# Reading a nanobody interface, replacement by replacement

The surface this binder covers is mostly helical, with loops along its edge. It offers phenylalanines, prolines and alanines for packing, interspersed with aspartates, serines and an arginine. It belongs to our target, a bacterial carboxymuconolactone decarboxylase-like domain-containing protein.

Target sequence: MARLCAVNLQRETPMSDLPQPDASLFGDIAPKFAQLTDEVLFADLWQRPALSPRERSLVTVAALVALYRPQQLPFHLSRALDNGLRHDELAEAIAHLAFYAGWPCAASALPLLRAATASAA

The binder is a 123-residue nanobody, whose binding loops are CDR1, CDR2 and CDR3.

Starting design: QVQLVETGGGLVQAGGSLRLSCAASGSTLSIVRVGWFRQAPGKEREFVATIQWISGNTYYADSVKGRFTISRDNGKNMVYLQMHSLKPEDTAIYYCAAFGFPFLSTSNEYNYWGQGTQVTVSS

Nothing here is measured in a lab: the structures and the effect of every replacement are computed predictions. Numbering is sequential along each chain and follows no antibody scheme. Residues are the binder's unless marked as the target's. Each variant is made from, and compared with, the current lead, initially the starting design.

## 1. N111T

Q: Hypothetically, would N111T make this nanobody worse at binding the target, or better?

A: Far worse, by prediction. N111 in CDR3 only grazes target P21 and D22, yet with threonine the binder cannot be placed reliably. Such light contacts do not explain so large a loss. We keep the starting design.

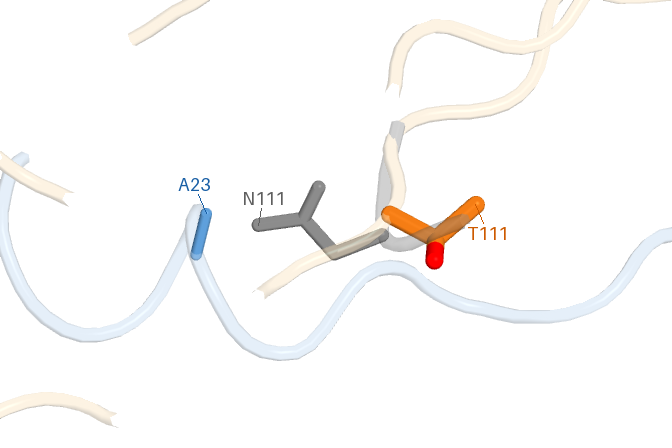
N111T near target A23, with the old side chain gray, the new one orange and the target blue. Throughout, dashed lines are the polar contacts of just the one model drawn; the text goes by what most predictions agree on, which may be fewer bonds.

## 2. Q52F

Q: Is Q52F expected to increase affinity for the target?

A: No; a large decrease is expected. Q52 in CDR2 sits at the fringe of target D82 and A120, and the variant has no dependable pose. A rigid, nonpolar ring may be a poor neighbour for that aspartate. Q52 stays.

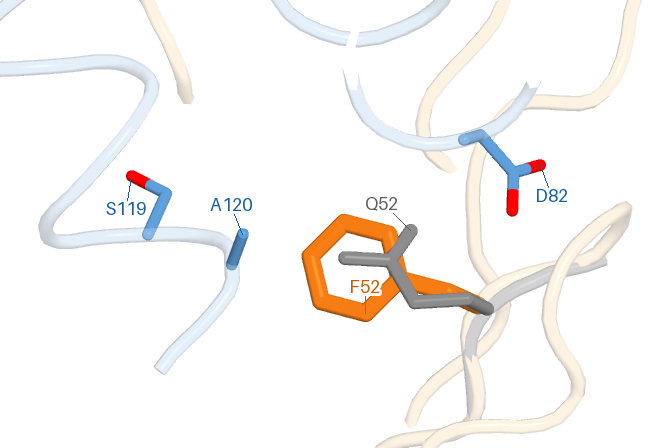
Q52F beside target D82, S119 and A120.

## 3. S105Y

Q: How would you characterise the predicted effect of S105Y on binding?

A: Strongly unfavourable. S105 in CDR3 brushes target Q71 and P74, whereas tyrosine leaves the binding geometry uncertain. Perhaps there is room here only for a small side chain. We keep serine.

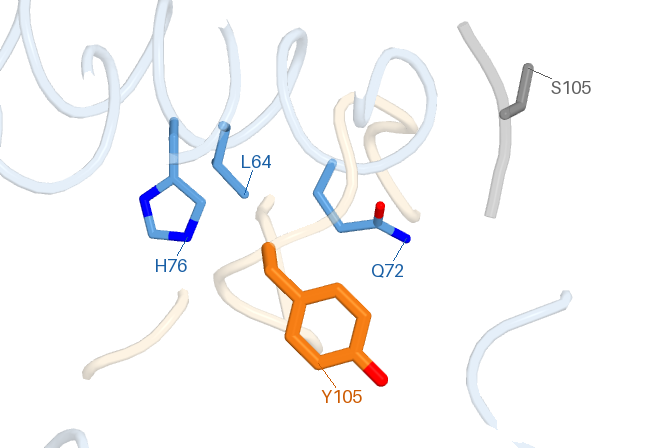
S105Y with target L64, Q72 and H76.

## 4. T106D

Q: Could you assess whether T106D makes a better or a worse binder?

A: A much worse one, as modelled. T106 in CDR3 rests against target P70 and Q71; with aspartate, no convincing complex emerges. Aspartate lacks threonine's methyl group and carries a charge that is costly to bury, which may account for the loss. The current lead stands.

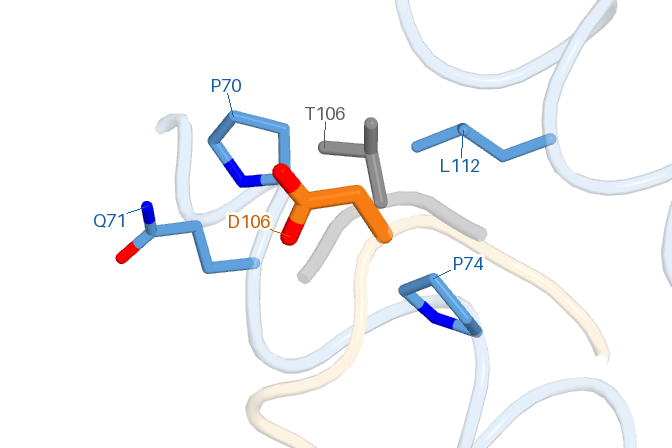
T106D among target P70, Q71, P74 and L112.

## 5. F101I/N108I

Q: Does F101I/N108I strengthen binding?

A: No, predicted binding gets weaker. In CDR3, F101 nestles among target T37, F42 and F75, while N108 lies against target A115 and S119. Neither isoleucine can be located with confidence. Removing a ring from an aromatic cluster is a plausible cost, but we cannot separate the two replacements. Neither is kept.

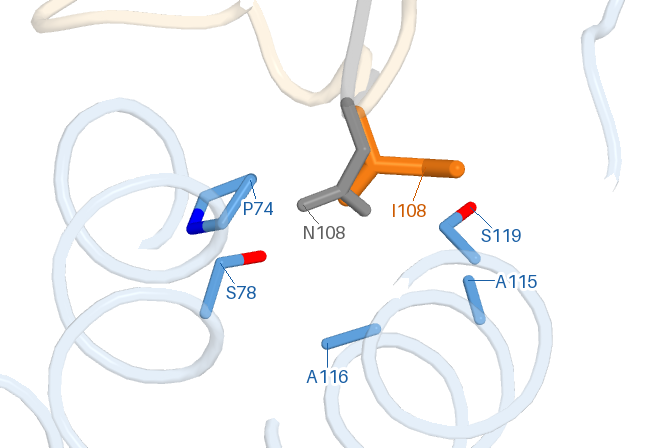
N108I with target P74, S78, A115, A116 and S119.

## 6. S55N/Y59W

Q: Is binding diminished in the S55N/Y59W variant?

A: Yes, it is predicted to fall sharply. In CDR2, S55 hydrogen-bonds to target D82 through backbone and side chain. Y59 bonds to the backbone of target A120 and leans on target A120 and A121. The variant has no trustworthy pose. Both new residues are larger, so either might crowd its site, and both are dropped.

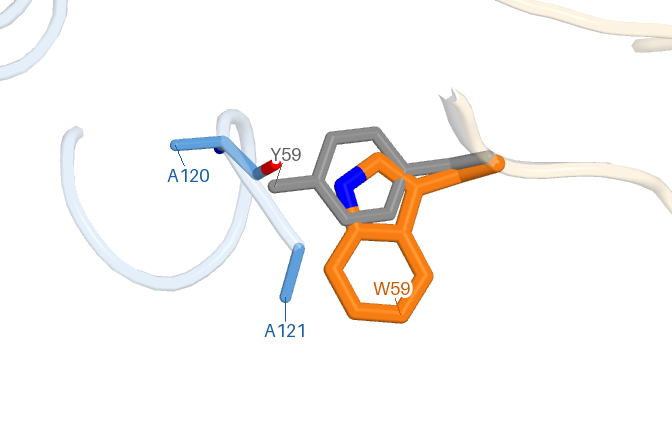
Y59W beside target A120 and A121.

## 7. I54T

Q: Would I54T make the nanobody worse at binding, or better?

A: Better, by prediction. I54 in CDR2 gives target D82 a backbone hydrogen bond but presses a hydrocarbon side chain against it. Threonine keeps that bond and adds one from its hydroxyl, probably a better match for a carboxylate. The pose shifts, and framework W113 loses touch with target P19. This variant becomes the current lead.

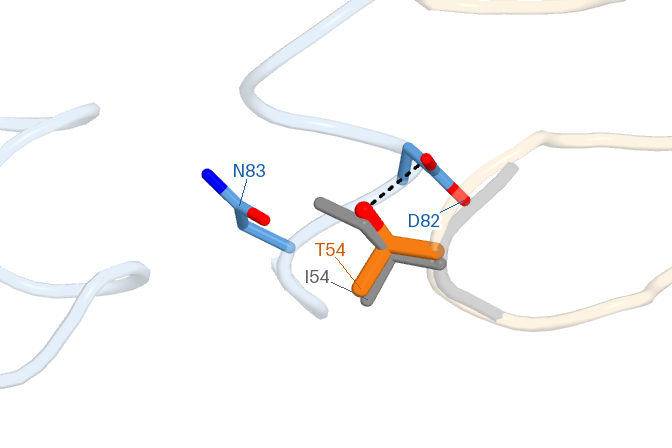
I54T beside target D82 and N83.

## 8. L29Y/S30R

Q: Should we expect L29Y/S30R to increase affinity?

A: Yes, an increase is expected. In CDR1, Y29 retains leucine's packing against target F42 and A43 and its backbone bond to target R79, and also reaches target Q47. Where S30 meets only target F42, R30 adds packing against target L25 and salt bridges to target D22 and D38. A long, positive side chain seems well suited to this acidic patch, though the credit belongs to the pair.

The pose shifts again. Framework Q1 trades target S24 for target Q20 and D22, S55 loses its side-chain bond to target D82, and F99 leaves target P74. The current lead now carries L29Y/S30R/I54T.

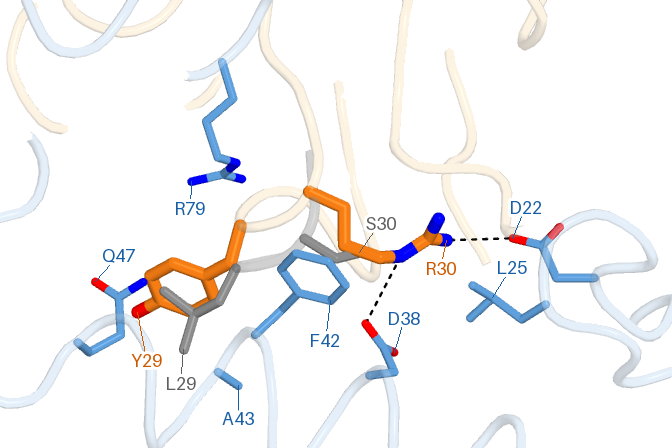
L29Y/S30R with target D22, L25, D38, F42, A43, Q47 and R79.

## 9. Y59G/F103V

Q: How would you describe the effect of Y59G/F103V?

A: Unfavourable: modelled binding suffers. In the current lead's pose, F103 in CDR3 sits among target L25, F26, F33 and T37, its backbone bonded to target S24 and Q72. The variant binds in a shifted position, with V103 against target F75 instead. Glycine, meanwhile, gives up nearly all of Y59's contact with target A120 and A121. Either loss could matter, and neither replacement is kept.

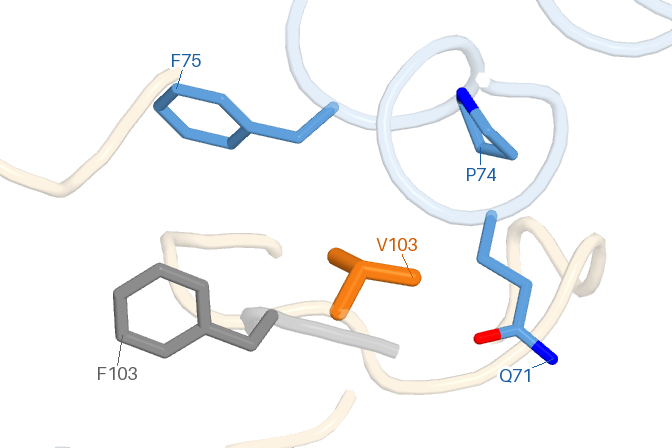
F103V with target Q71, P74 and F75.

## 10. Y29W/G100I

Q: Would you judge Y29W/G100I a better or a worse binder?

A: A far worse one, in the prediction. Y29 covers target F42, A43 and Q47, and G100 in CDR3 just reaches target F75; the variant's placement is unresolved. Tryptophan may be too bulky, or CDR3 may need glycine's backbone freedom. We cannot tell which, and the current lead stands.

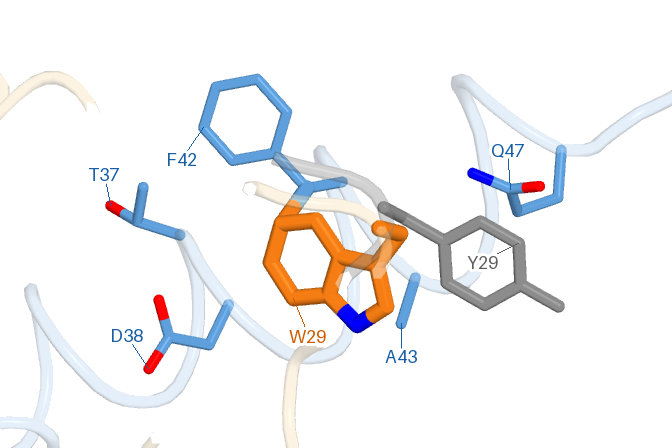
Y29W with target T37, D38, F42, A43 and Q47.

## 11. S55G

Q: Does S55G strengthen binding to the target?

A: No, computed binding gets much weaker. S55 now holds target D82 only through its backbone, which glycine could do too, yet no reliable pose results. The contacts leave this unexplained, although extra flexibility might unsettle CDR2. Serine stays.

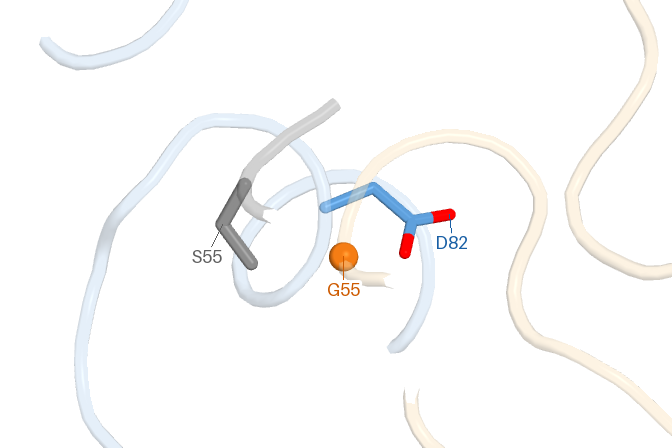
S55G beside target D82.

## 12. N111S

Q: Is binding diminished in the N111S variant?

A: Yes, greatly, according to the prediction. N111 has no persistent target contact in the current lead, but serine, like threonine earlier, leaves the complex ill-defined. Asparagine may help shape CDR3, something its target contacts cannot confirm. We keep N111.

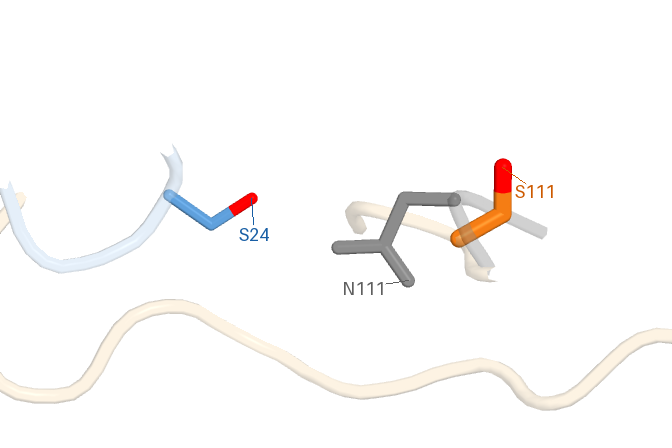
N111S near target S24.

## 13. V32S/Y112L

Q: Hypothetically, would V32S/Y112L make binding worse or better?

A: Far worse, as modelled. V32 in CDR1 fits against target F75, S78 and R79, while Y112 in CDR3 both touches and hydrogen-bonds to target D22. The variant cannot be positioned with any certainty. Serine offers less nonpolar surface and leucine has no hydroxyl, so either could be responsible. Both are dropped.

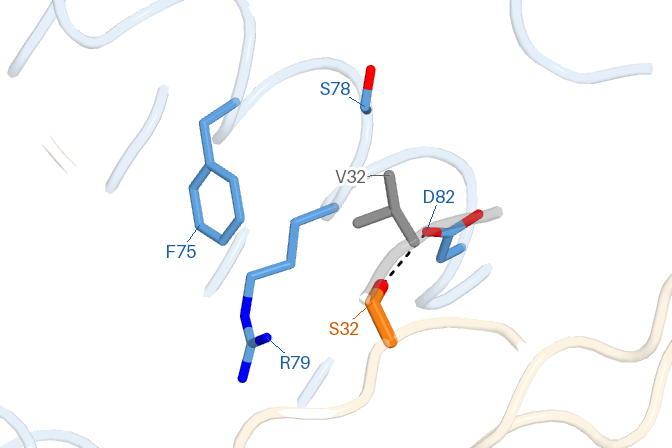
V32S with target F75, S78, R79 and D82.

## 14. Y110F

Q: Is Y110F expected to increase affinity?

A: No; little change is expected. Neither ring at this CDR3 position makes lasting contact with the target, so the hydroxyl appears dispensable. Q1 loses its hold on target Q20 without evident cost. The current lead retains Y110.

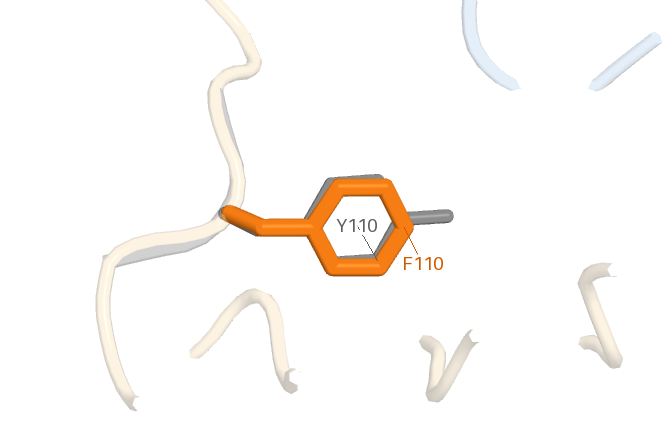
Y110F, with no target residue close enough to be drawn.

## 15. Y59F

Q: How would you characterise the effect of Y59F?

A: Neutral: predicted binding is about the same. Tyrosine lies against target A120 and A121, phenylalanine against only the latter. Elsewhere, F101 gains packing with target T37 and Q1 loses packing with target Q20. The ring alone seems sufficient here, but with no gain, Y59 stays.

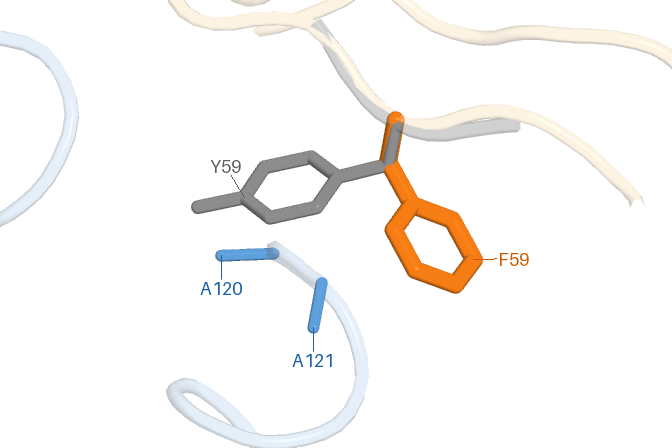
Y59F beside target A120 and A121.

## 16. Y59F/N108Y

Q: Could you assess whether Y59F/N108Y makes a better or a worse binder?

A: A worse one, by prediction. F59 again touches only target A121. N108 meets target P74, A116 and S119 and hydrogen-bonds to target S78. Tyrosine loses that bond, while adding contact with target A115 and a bond to the backbone of target L112. Since Y59F alone is neutral, N108Y is the likely cause, perhaps through its bulk or the missing bond. The pair is dropped.

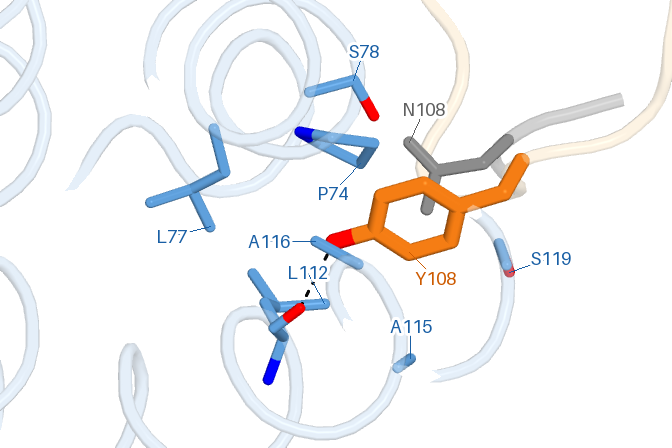
N108Y among target P74, S78, L112, A115, A116 and S119.

## 17. F103I

Q: Does F103I strengthen binding?

A: Yes, it is predicted to. Isoleucine preserves the backbone bonds to target S24 and Q72 and the packing against target L25, F26 and F33. It lets go of target T37, which F101 picks up. S105 gains packing with target P74 and a bond to the backbone of target F75, while N108 and Q1 stop packing against target P74 and Q20, respectively. A more compact hydrophobe may let CDR3 settle better. F103I joins the current lead.

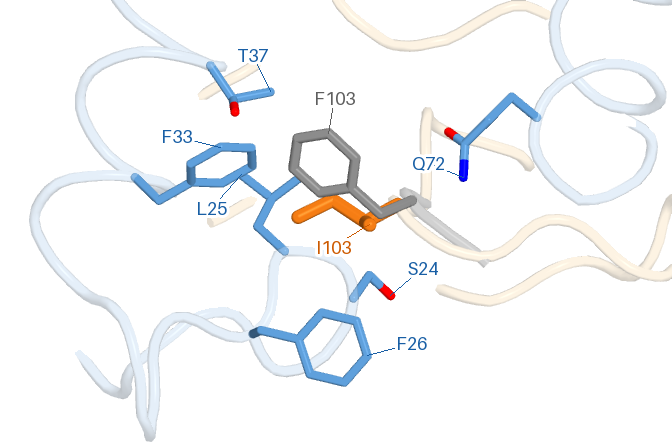
F103I with target S24, L25, F26, F33, T37 and Q72.

## What this target wants from a binder

The best design overall carries L29Y/S30R/I54T/F103I. It is predicted to bind far better than the starting design, with a confidently modelled interface.

Final design: QVQLVETGGGLVQAGGSLRLSCAASGSTYRIVRVGWFRQAPGKEREFVATIQWTSGNTYYADSVKGRFTISRDNGKNMVYLQMHSLKPEDTAIYYCAAFGFPILSTSNEYNYWGQGTQVTVSS

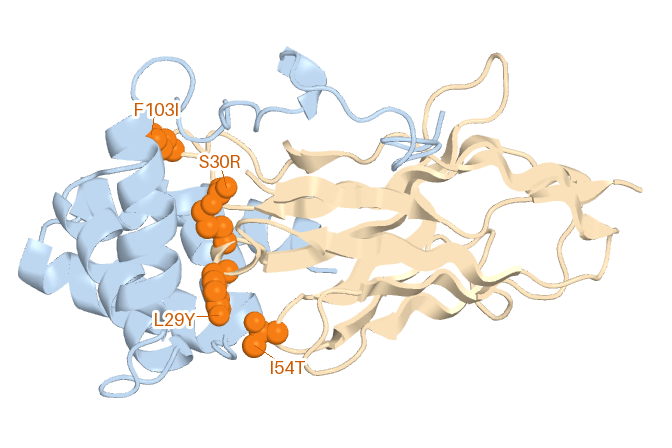
The whole final complex, with the target pale blue, the binder pale orange and the side chains that differ from the start as orange spheres.

The predictions favour nonpolar side chains over the target's phenylalanines. F101 spans target L25, T37, F42 and F75, with V32, F99 and P102 also gathered around target F75. Isoleucine is preferred to phenylalanine at 103, facing target L25, F26 and F33, and Y29 covers target F42, A43 and Q47.

Around that core, they favour positive charge and hydrogen-bond donors opposite the target's aspartates. R30 bridges target D22 and D38, supported by Y112 and S27, respectively. Target D82 is held by the backbone of W53, T54 and S55 and by the T54 hydroxyl. A compact, polar N108 bonds to target S78.

They disfavour aromatic bulk at 52, 105 and probably 108, aspartate at 106, and glycine at 55. The hydroxyl of either Y59 or Y110 appears optional, but sparse contact does not make a position free to change. N111, which bonds to target S24 in the final design, tolerates neither threonine nor serine even when it hardly meets the target, so the predictions favour keeping it asparagine.